Residue replacements in a nanobody against bacterial cystathionine beta-lyase

The target is bacterial cystathionine beta-lyase, or possibly one domain of it: MNVLSMHALIGAYSSDGRVWMEELKKVLESNINLVYSFFQNEVQGVSLRKPEGTYVVVPNFENWCKVHGRTFDELLRSGVEVGVLWRDGRQFHIPYGIRLALGLPTQKLEEVLHRLKQYVL

The starting binder is a nanobody, numbered sequentially along its chain: QVQLQESGGGLVQAGGSLRLSCAASGSSVEDYVVGWYRQAPGKQRELVAVIYQEIPMYADSVKGRFTISRDNAKNTVYLQMDSLRPEDTAVYYCNAQDIDDEDADYWGQGTQVTVSS

Computed backbone of the complex, before any changes:
């Protein structure tokens, strides 16, 4: 891993500030891929497109709710009851969307996804 | 537009503790990288700790002694500083940086921390 050219580009800003931001972004990109793979391969009835230019993921549960005979409010509550930090997408004008938190260590995200699969979805 | 106000600085003896607060206003900093930098006299400003949502990152010099945390309901980020040393003496600045726009960052005015031997 060659970081010499990165330090030269960032040298006028406080030491390592932009290098830390790039490390964070790599973790978030990995977490996005993990969530995308989860909803594509392990859960049915949930649509999700990879985000562009943001680190926010809002899977859509409309078909899931229809297939399982559950209201959106019931789904939202069930995730919160098992400790999943997710947010109602209606606040962002995305009906049936739920915003997932990606800013957590990958092992913790894996635990969140396991709880969702086992207890909610 | 985000405005940041630091508080909690002061004079403390070595081995003591302080908690710094960075209160944000204007808009939520929930999706910002929020952190603490410090600048001692004659030195460049250096990163101390940052937090994005639940991911904290620390400079090696403060690992195990400092803890960064956030309270989204209060739109506030904290730096708990334990086992303080004279070399921790500096002005501490809060920074909030939009993860999607590296040029959109905001700085507080700073709070002085002085650690006496």
């Amino acid at each position: 891993m060659n970081v010499l050219s990165m330090h030269a580009l960032i040298g006028a800003y406080s030491s390592d500030g932009r290098v830390w931001m790039e490390e964070l972004k790599k973790v978030l990109e990995s977490n996005i891929n993990l969530v995308y793979s989860f909803f594509q391969n392990e859960v049915q009835g949930v649509s999700l497109r990879k985000p562009e230019g943001t680190y926010v993921v809002v899977p859509n549960f409309e078909n899931w709710c229809k297939v399982h005979g559950r209201t959106f409010d019931e789904l939202l509550r069930s995730g919160v009851e098992v400790g999943v930090l997710w947010r109602d997408g209606r606040q962002f004008h995305i009906p049936y969307g739920i915003r997932l938190a990606l800013g957590l260590p990958t092992q913790k995200l894996e635990e969140v996804l396991h709880r969702l699969k086992q207890y909610v979805l | 537009q985000v405005q940041l106000q630091e508080s909690g600085g002061g004079l403390v003896q070595a081995g003591g503790s302080l908690r710094l607060s960075c209160a944000a206003s204007g808009s939520s900093v929930e999706d910002y990288v929020v952190g603490w930098y410090r600048q001692a006299p004659g030195k460049q400003r250096e990163l101390v700790a940052v937090i994005y949502q639940e991911i904290p990152m620390y400079a090696d010099s403060v690992k195990g002694r400092f803890t960064i945390s956030r309270d989204n309901a209060k739109n506030t980020v904290y730096l708990q500083m334990d086992s303080l040393r004279p070399e921790d003496t500096a002005v501490y600045y809060c920074n909030a940086q939009d993860i999607d726009d590296e040029d959109a960052d905001y700085w507080g005015q700073g709070t002085q921390v002085t650690v006496s031997s």

Every structure and every effect on binding described here is a computational prediction, not a measurement.

Step 1, Y52->H in CDR2, is flagged for a predicted loss of affinity. Binder Y52 rests against the target's helical residues L24 and L28 and its loop residue G103. Histidine keeps the leucine contacts but no longer reaches G103, which suggests that the smaller, more polar ring covers this hydrophobic patch less well. The starting design remains the incumbent, the best design so far.

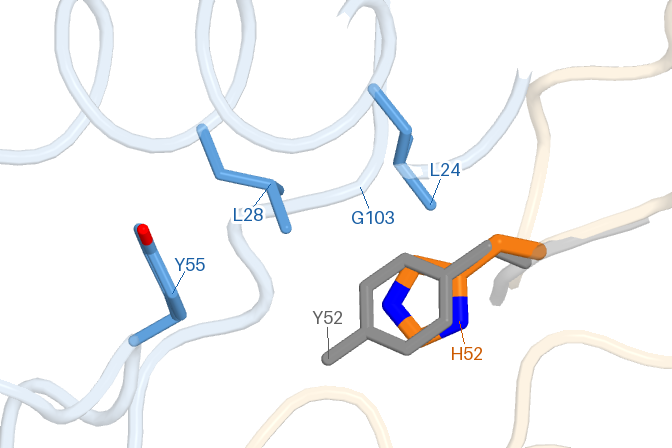
Y52->H, with the old side chain in gray, the new one in orange, and target L24, L28, Y55 and G103 in blue. Throughout, dashed lines are the polar contacts of just the one model drawn; some don't hold up in repeat predictions, and the text doesn't count them.

In step 2, with E30->R in CDR1, the binder is predicted to bind the target about as before. Binder E30 forms a salt bridge with R87 on a target strand, whereas arginine lies against R87 and brings a like charge close to it. The charge reversal has no evident cost, so the salt bridge probably contributes little. The replacement is not kept.

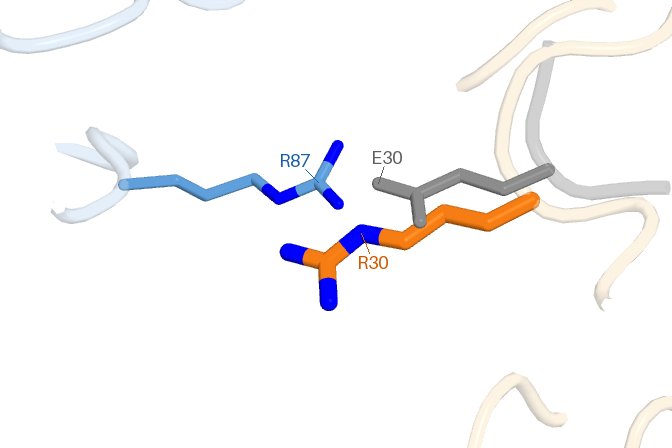
E30->R, shown with target R87.

Relative to the incumbent, E30->W in step 3 seems to leave modelled complex formation unaffected. Tryptophan gives up the salt bridge and spreads across target R87, R99 and A101, and the pose shifts. The wider contact brings no net benefit, and E30 stays.

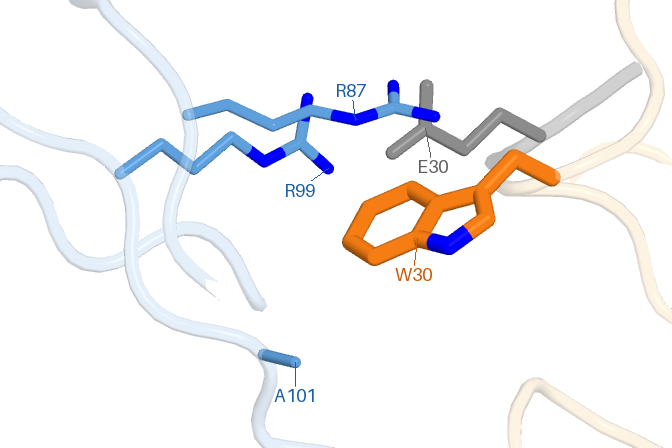
E30->W, shown with target R87, R99 and A101.

The finding for step 4, Y58->V in CDR2, is that it strengthens the predicted interaction. Binder Y58 only grazes target W20, and valine makes no lasting contact with the target, so the contacts do not explain the gain. The V58 variant becomes the incumbent.

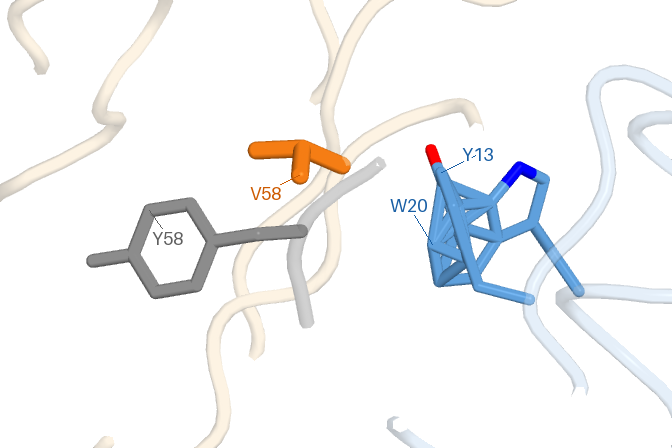
Y58->V, shown with target Y13 and W20.

Step 5 assesses I55->N in CDR2, and the variant is predicted to bind far less strongly than the incumbent. Binder I55 sits against target M6, G103 and L104. With asparagine the pose shifts: the residue meets target L24 and forms a main-chain hydrogen bond with G103, while binder Q53 gains contact with target A101. A polar amide is probably a poor substitute for a branched hydrocarbon beside methionine and leucine, and the new contacts do not appear to compensate. I55 is retained.

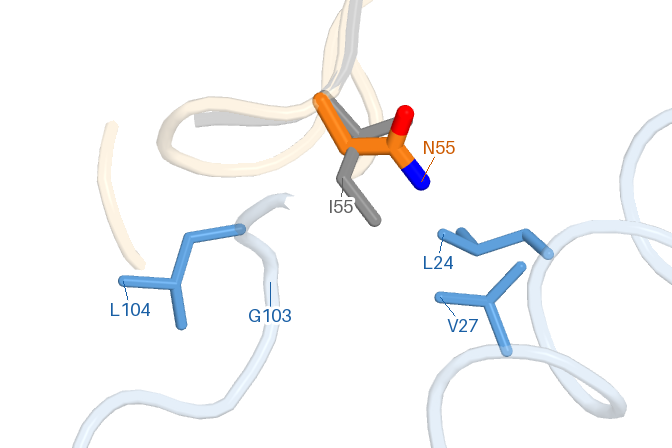
I55->N, with the old binder laid onto the new pose, shown with target L24, V27, G103 and L104.

Should the binder carry V50->M in CDR2, as in step 6, its affinity is expected to rise. Both valine and methionine contact W20 on a target helix, so the gain involves no new partner. The longer, flexible side chain may fit more closely against the broad indole ring. M50 joins V58 in the incumbent.

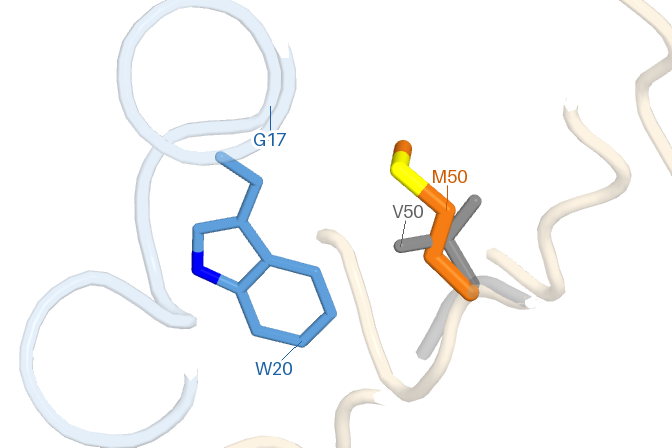
V50->M, shown with target G17 and W20.

Step 7, Y52->I, is flagged for a large predicted loss of affinity. Isoleucine keeps target L24 and reaches target Y55, but loses the tyrosine's contacts with L28 and G103. The pose shifts, and although binder Q53 picks up target A101, losses extend to the other loops. Binder D31 loses a salt bridge with target R87, binder I99 leaves target L28, and binder D100 loses its hydrogen bond to the backbone of target Y55. The tyrosine therefore appears to help set the position of the whole binder, and it stays.

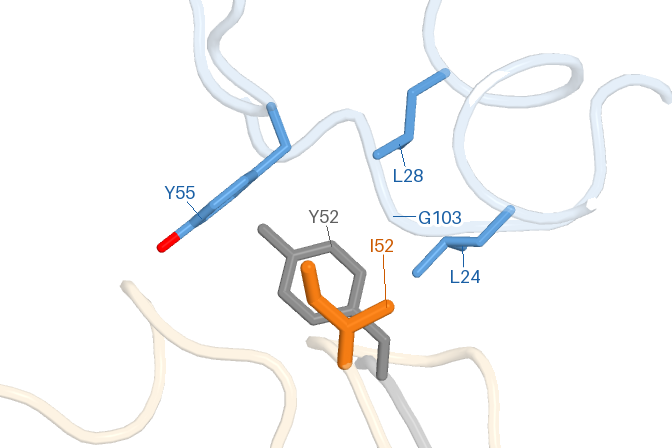
Y52->I, shown with target L24, L28, Y55 and G103.

With E30->D in step 8, the binder is computed to bind about as readily as before. In the current incumbent, E30 touches target R87 without forming a salt bridge, and the shorter aspartate does form one. The unchanged outcome again suggests that charge pairing at this position matters little. The replacement is not carried forward.

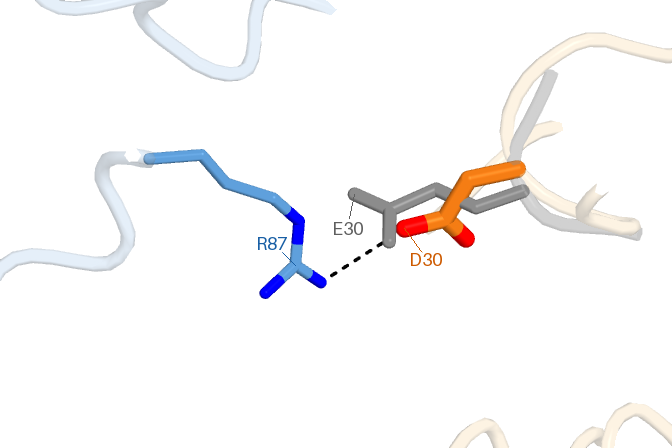
E30->D, shown with target R87.

Compared with the incumbent, A59->G in step 9 appears to make little difference to predicted complex formation. Binder A59, in CDR2, has no persistent target contact, and glycine only brushes target W20. The methyl group seems to be peripheral to the interface, and the incumbent is unchanged.

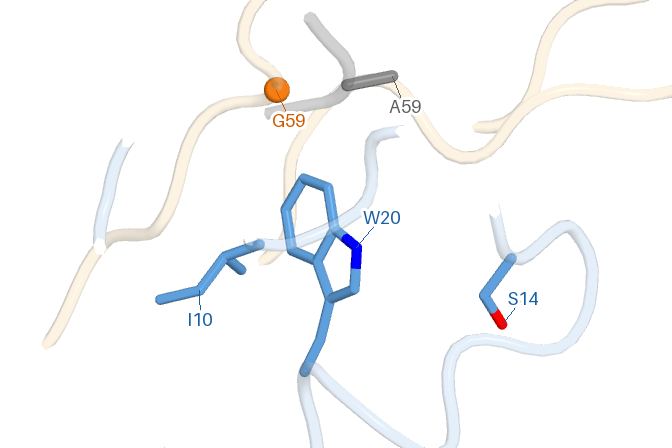
A59->G, shown with target I10, S14 and W20.

The result for step 10, M50->L, is that it leaves the modelled interaction essentially alone. Leucine lies against target W20 as methionine does. Taken with step 6, this suggests that the position benefits from a hydrophobic side chain longer than valine, with no particular need for sulfur. M50 remains in place.

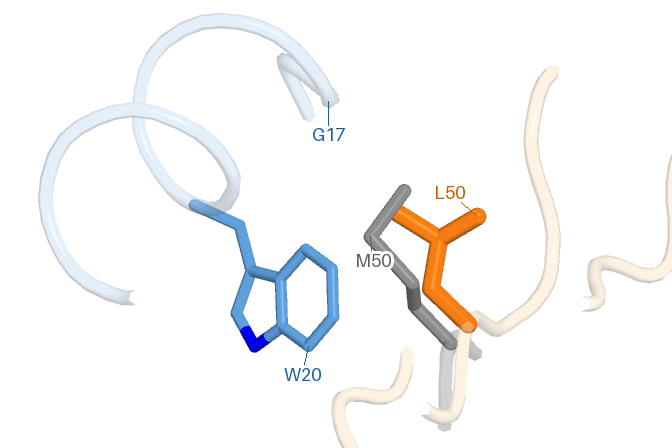
M50->L, shown with target G17 and W20.

Step 11 assesses D100->N in CDR3, and the variant is predicted to bind about as strongly as the incumbent. Both residues contact target T54 and hydrogen bond to the backbone of target Y55, and in the variant binder I99 also meets target M21. The similarly shaped amide preserves the local contacts, so the negative charge appears dispensable. The incumbent keeps D100.

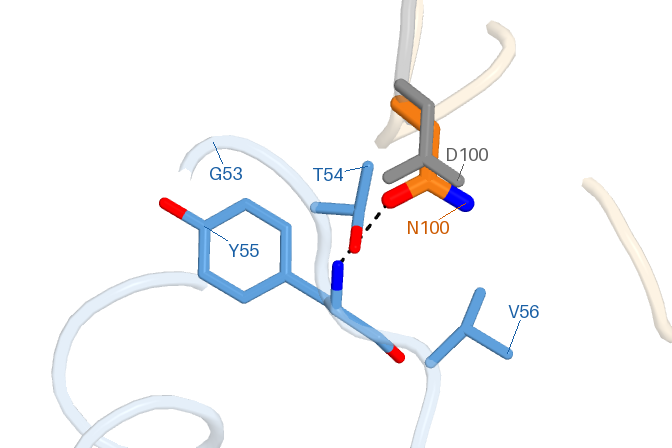
D100->N, shown with target G53, T54, Y55 and V56.

If the binder carries Y52->T, as in step 12, its affinity is expected to fall. Threonine keeps target L24 and G103 and adds a hydrogen bond to the G103 backbone, but does not reach L28. Nearby, binder Q53 gains target Y55 and A101, and binder E54 gains target K108. However, Q53 loses its hydrogen bond to the backbone of target L102, and binder E102 loses its salt bridge with target K25. A small polar residue apparently cannot replace the coverage of the aromatic ring, and the replacement is dropped.

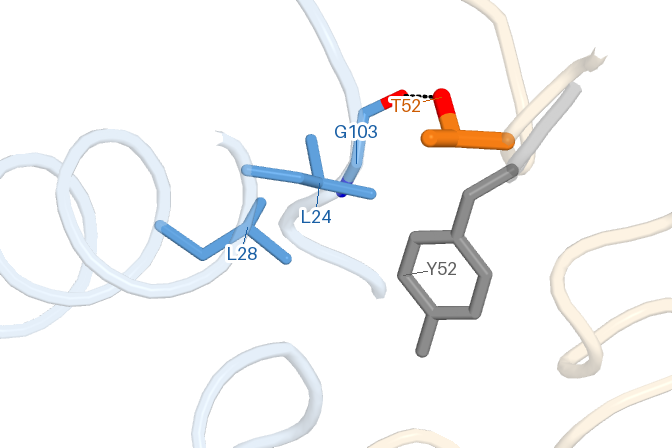
Y52->T, shown with target L24, L28 and G103.

Step 13 repeats Y52->H, now alongside M50 and V58, and is flagged for a predicted drop in affinity. Histidine again holds target L24 and L28 while losing G103, and new contacts from binder I99 to target M21 and L24 do not offset this. Of the residues tried here, only tyrosine spans L24, L28 and G103 together, which may be why it is preferred. Y52 is retained.

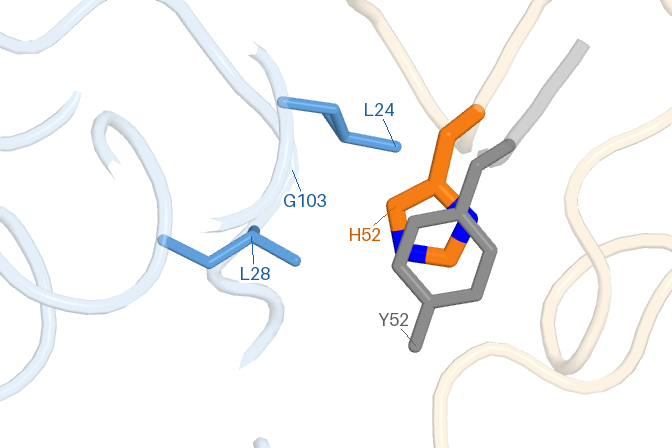
Y52->H, shown with target L24, L28 and G103.

Step 14 combines D31->W and V33->L in CDR1, M57->R in CDR2 and Q97->K in CDR3, and the binder is now predicted to bind the target more readily. Binder D31 forms salt bridges with target R87 and R99, whereas tryptophan covers a broad surface made of target R87, F92, R99, L100 and A101. An indole ring can lie against arginine side chains as well as nonpolar groups, which may suit this mixed patch. Binder L33 keeps the valine's contact with target M21 and extends to L24.

In the same variant, binder R57 retains the methionine's contact with target W20 and adds a salt bridge with target E23, while binder K97 touches target M21 as the glutamine does. Elsewhere, binder Q53 gains target A101, and binder I99 gains target M21 and L24. Wider packing and the new charge pair are plausible sources of the gain, but no variant separates the replacements, so none can be credited alone. All four enter the incumbent.

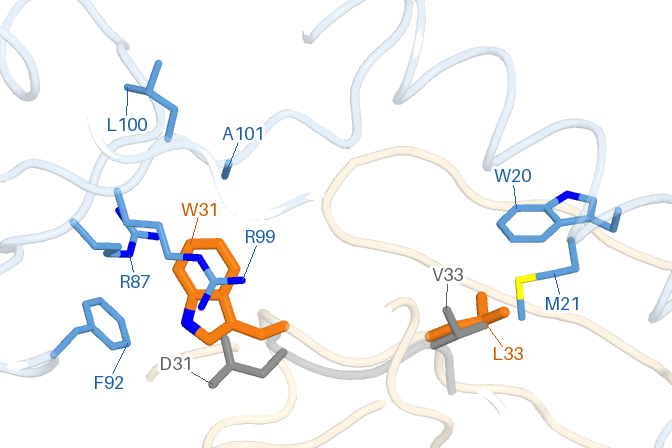
D31->W and V33->L, shown with target W20, M21, R87, F92, R99, L100 and A101.

Relative to the incumbent, Q53->E in step 15 seems to disfavor modelled complex formation. At this CDR2 position, glutamate keeps the glutamine's contacts with target A101 and G103 and its hydrogen bonds to the backbone of target L102 and G103. The losses occur elsewhere: binder W31 leaves target L100 and A101, and binder E102 loses its salt bridge with target K25. A negative charge may be costly against this uncharged stretch of loop, particularly next to binder E54. Q53 stays.

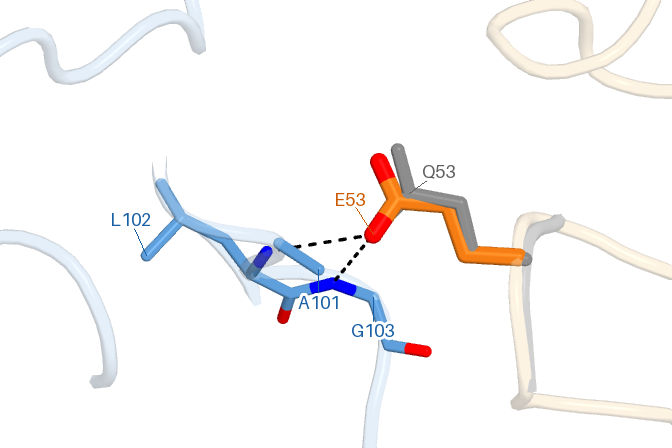
Q53->E, shown with target A101, L102 and G103.

The finding for step 16, D105->N in CDR3, is that it leaves the predicted interaction much as it is. Neither residue makes a sustained contact with the target, which is consistent with the lack of effect. The replacement is not kept.

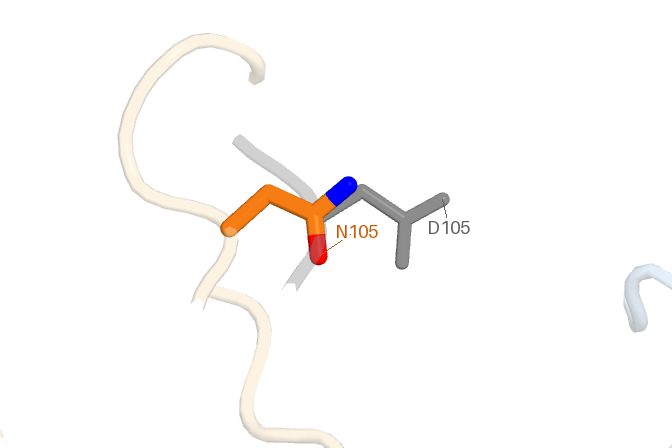
D105->N, with no target residue close enough to be drawn.

The best design overall is the incumbent from step 14, carrying D31->W, V33->L, V50->M, M57->R, Y58->V and Q97->K. It is predicted to bind far better than the starting design, and its interface is modelled with confidence. Its sequence is: QVQLQESGGGLVQAGGSLRLSCAASGSSVEWYLVGWYRQAPGKQRELVAMIYQEIPRVADSVKGRFTISRDNAKNTVYLQMDSLRPEDTAVYYCNAKDIDDEDADYWGQGTQVTVSS

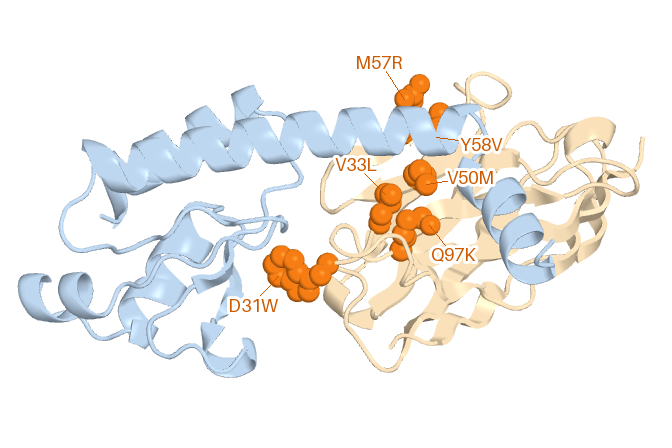
The whole final complex, with the target in pale blue, the binder in pale orange, and side chains that differ from the start as orange spheres.

Against this target, the predictions favor a binder that covers the hydrophobic helical surface at target W20, M21, L24 and L28 while holding the target loop from A101 to L104. CDR2 supplies the positions most sensitive to replacement. The preferred residues are tyrosine at binder position 52 to bridge helix and loop, neutral glutamine at 53 to hydrogen bond to the loop backbone, and hydrophobic isoleucine at 55. At binder position 50, methionine or leucine suits target W20.

The predictions also favor binder W31, L33, R57 and K97 as a set, which places an aromatic ring by target R87 and R99, more hydrocarbon against the helix, and a positive charge by target E23. Valine is preferred to tyrosine at binder position 58, for reasons the contacts do not reveal. The replacements tried at binder positions 30, 59, 100 and 105 make little computed difference. The changes to avoid are a smaller side chain at 52, a negative charge at 53 and a polar residue such as asparagine at 55, even when they bring new contacts or hydrogen bonds.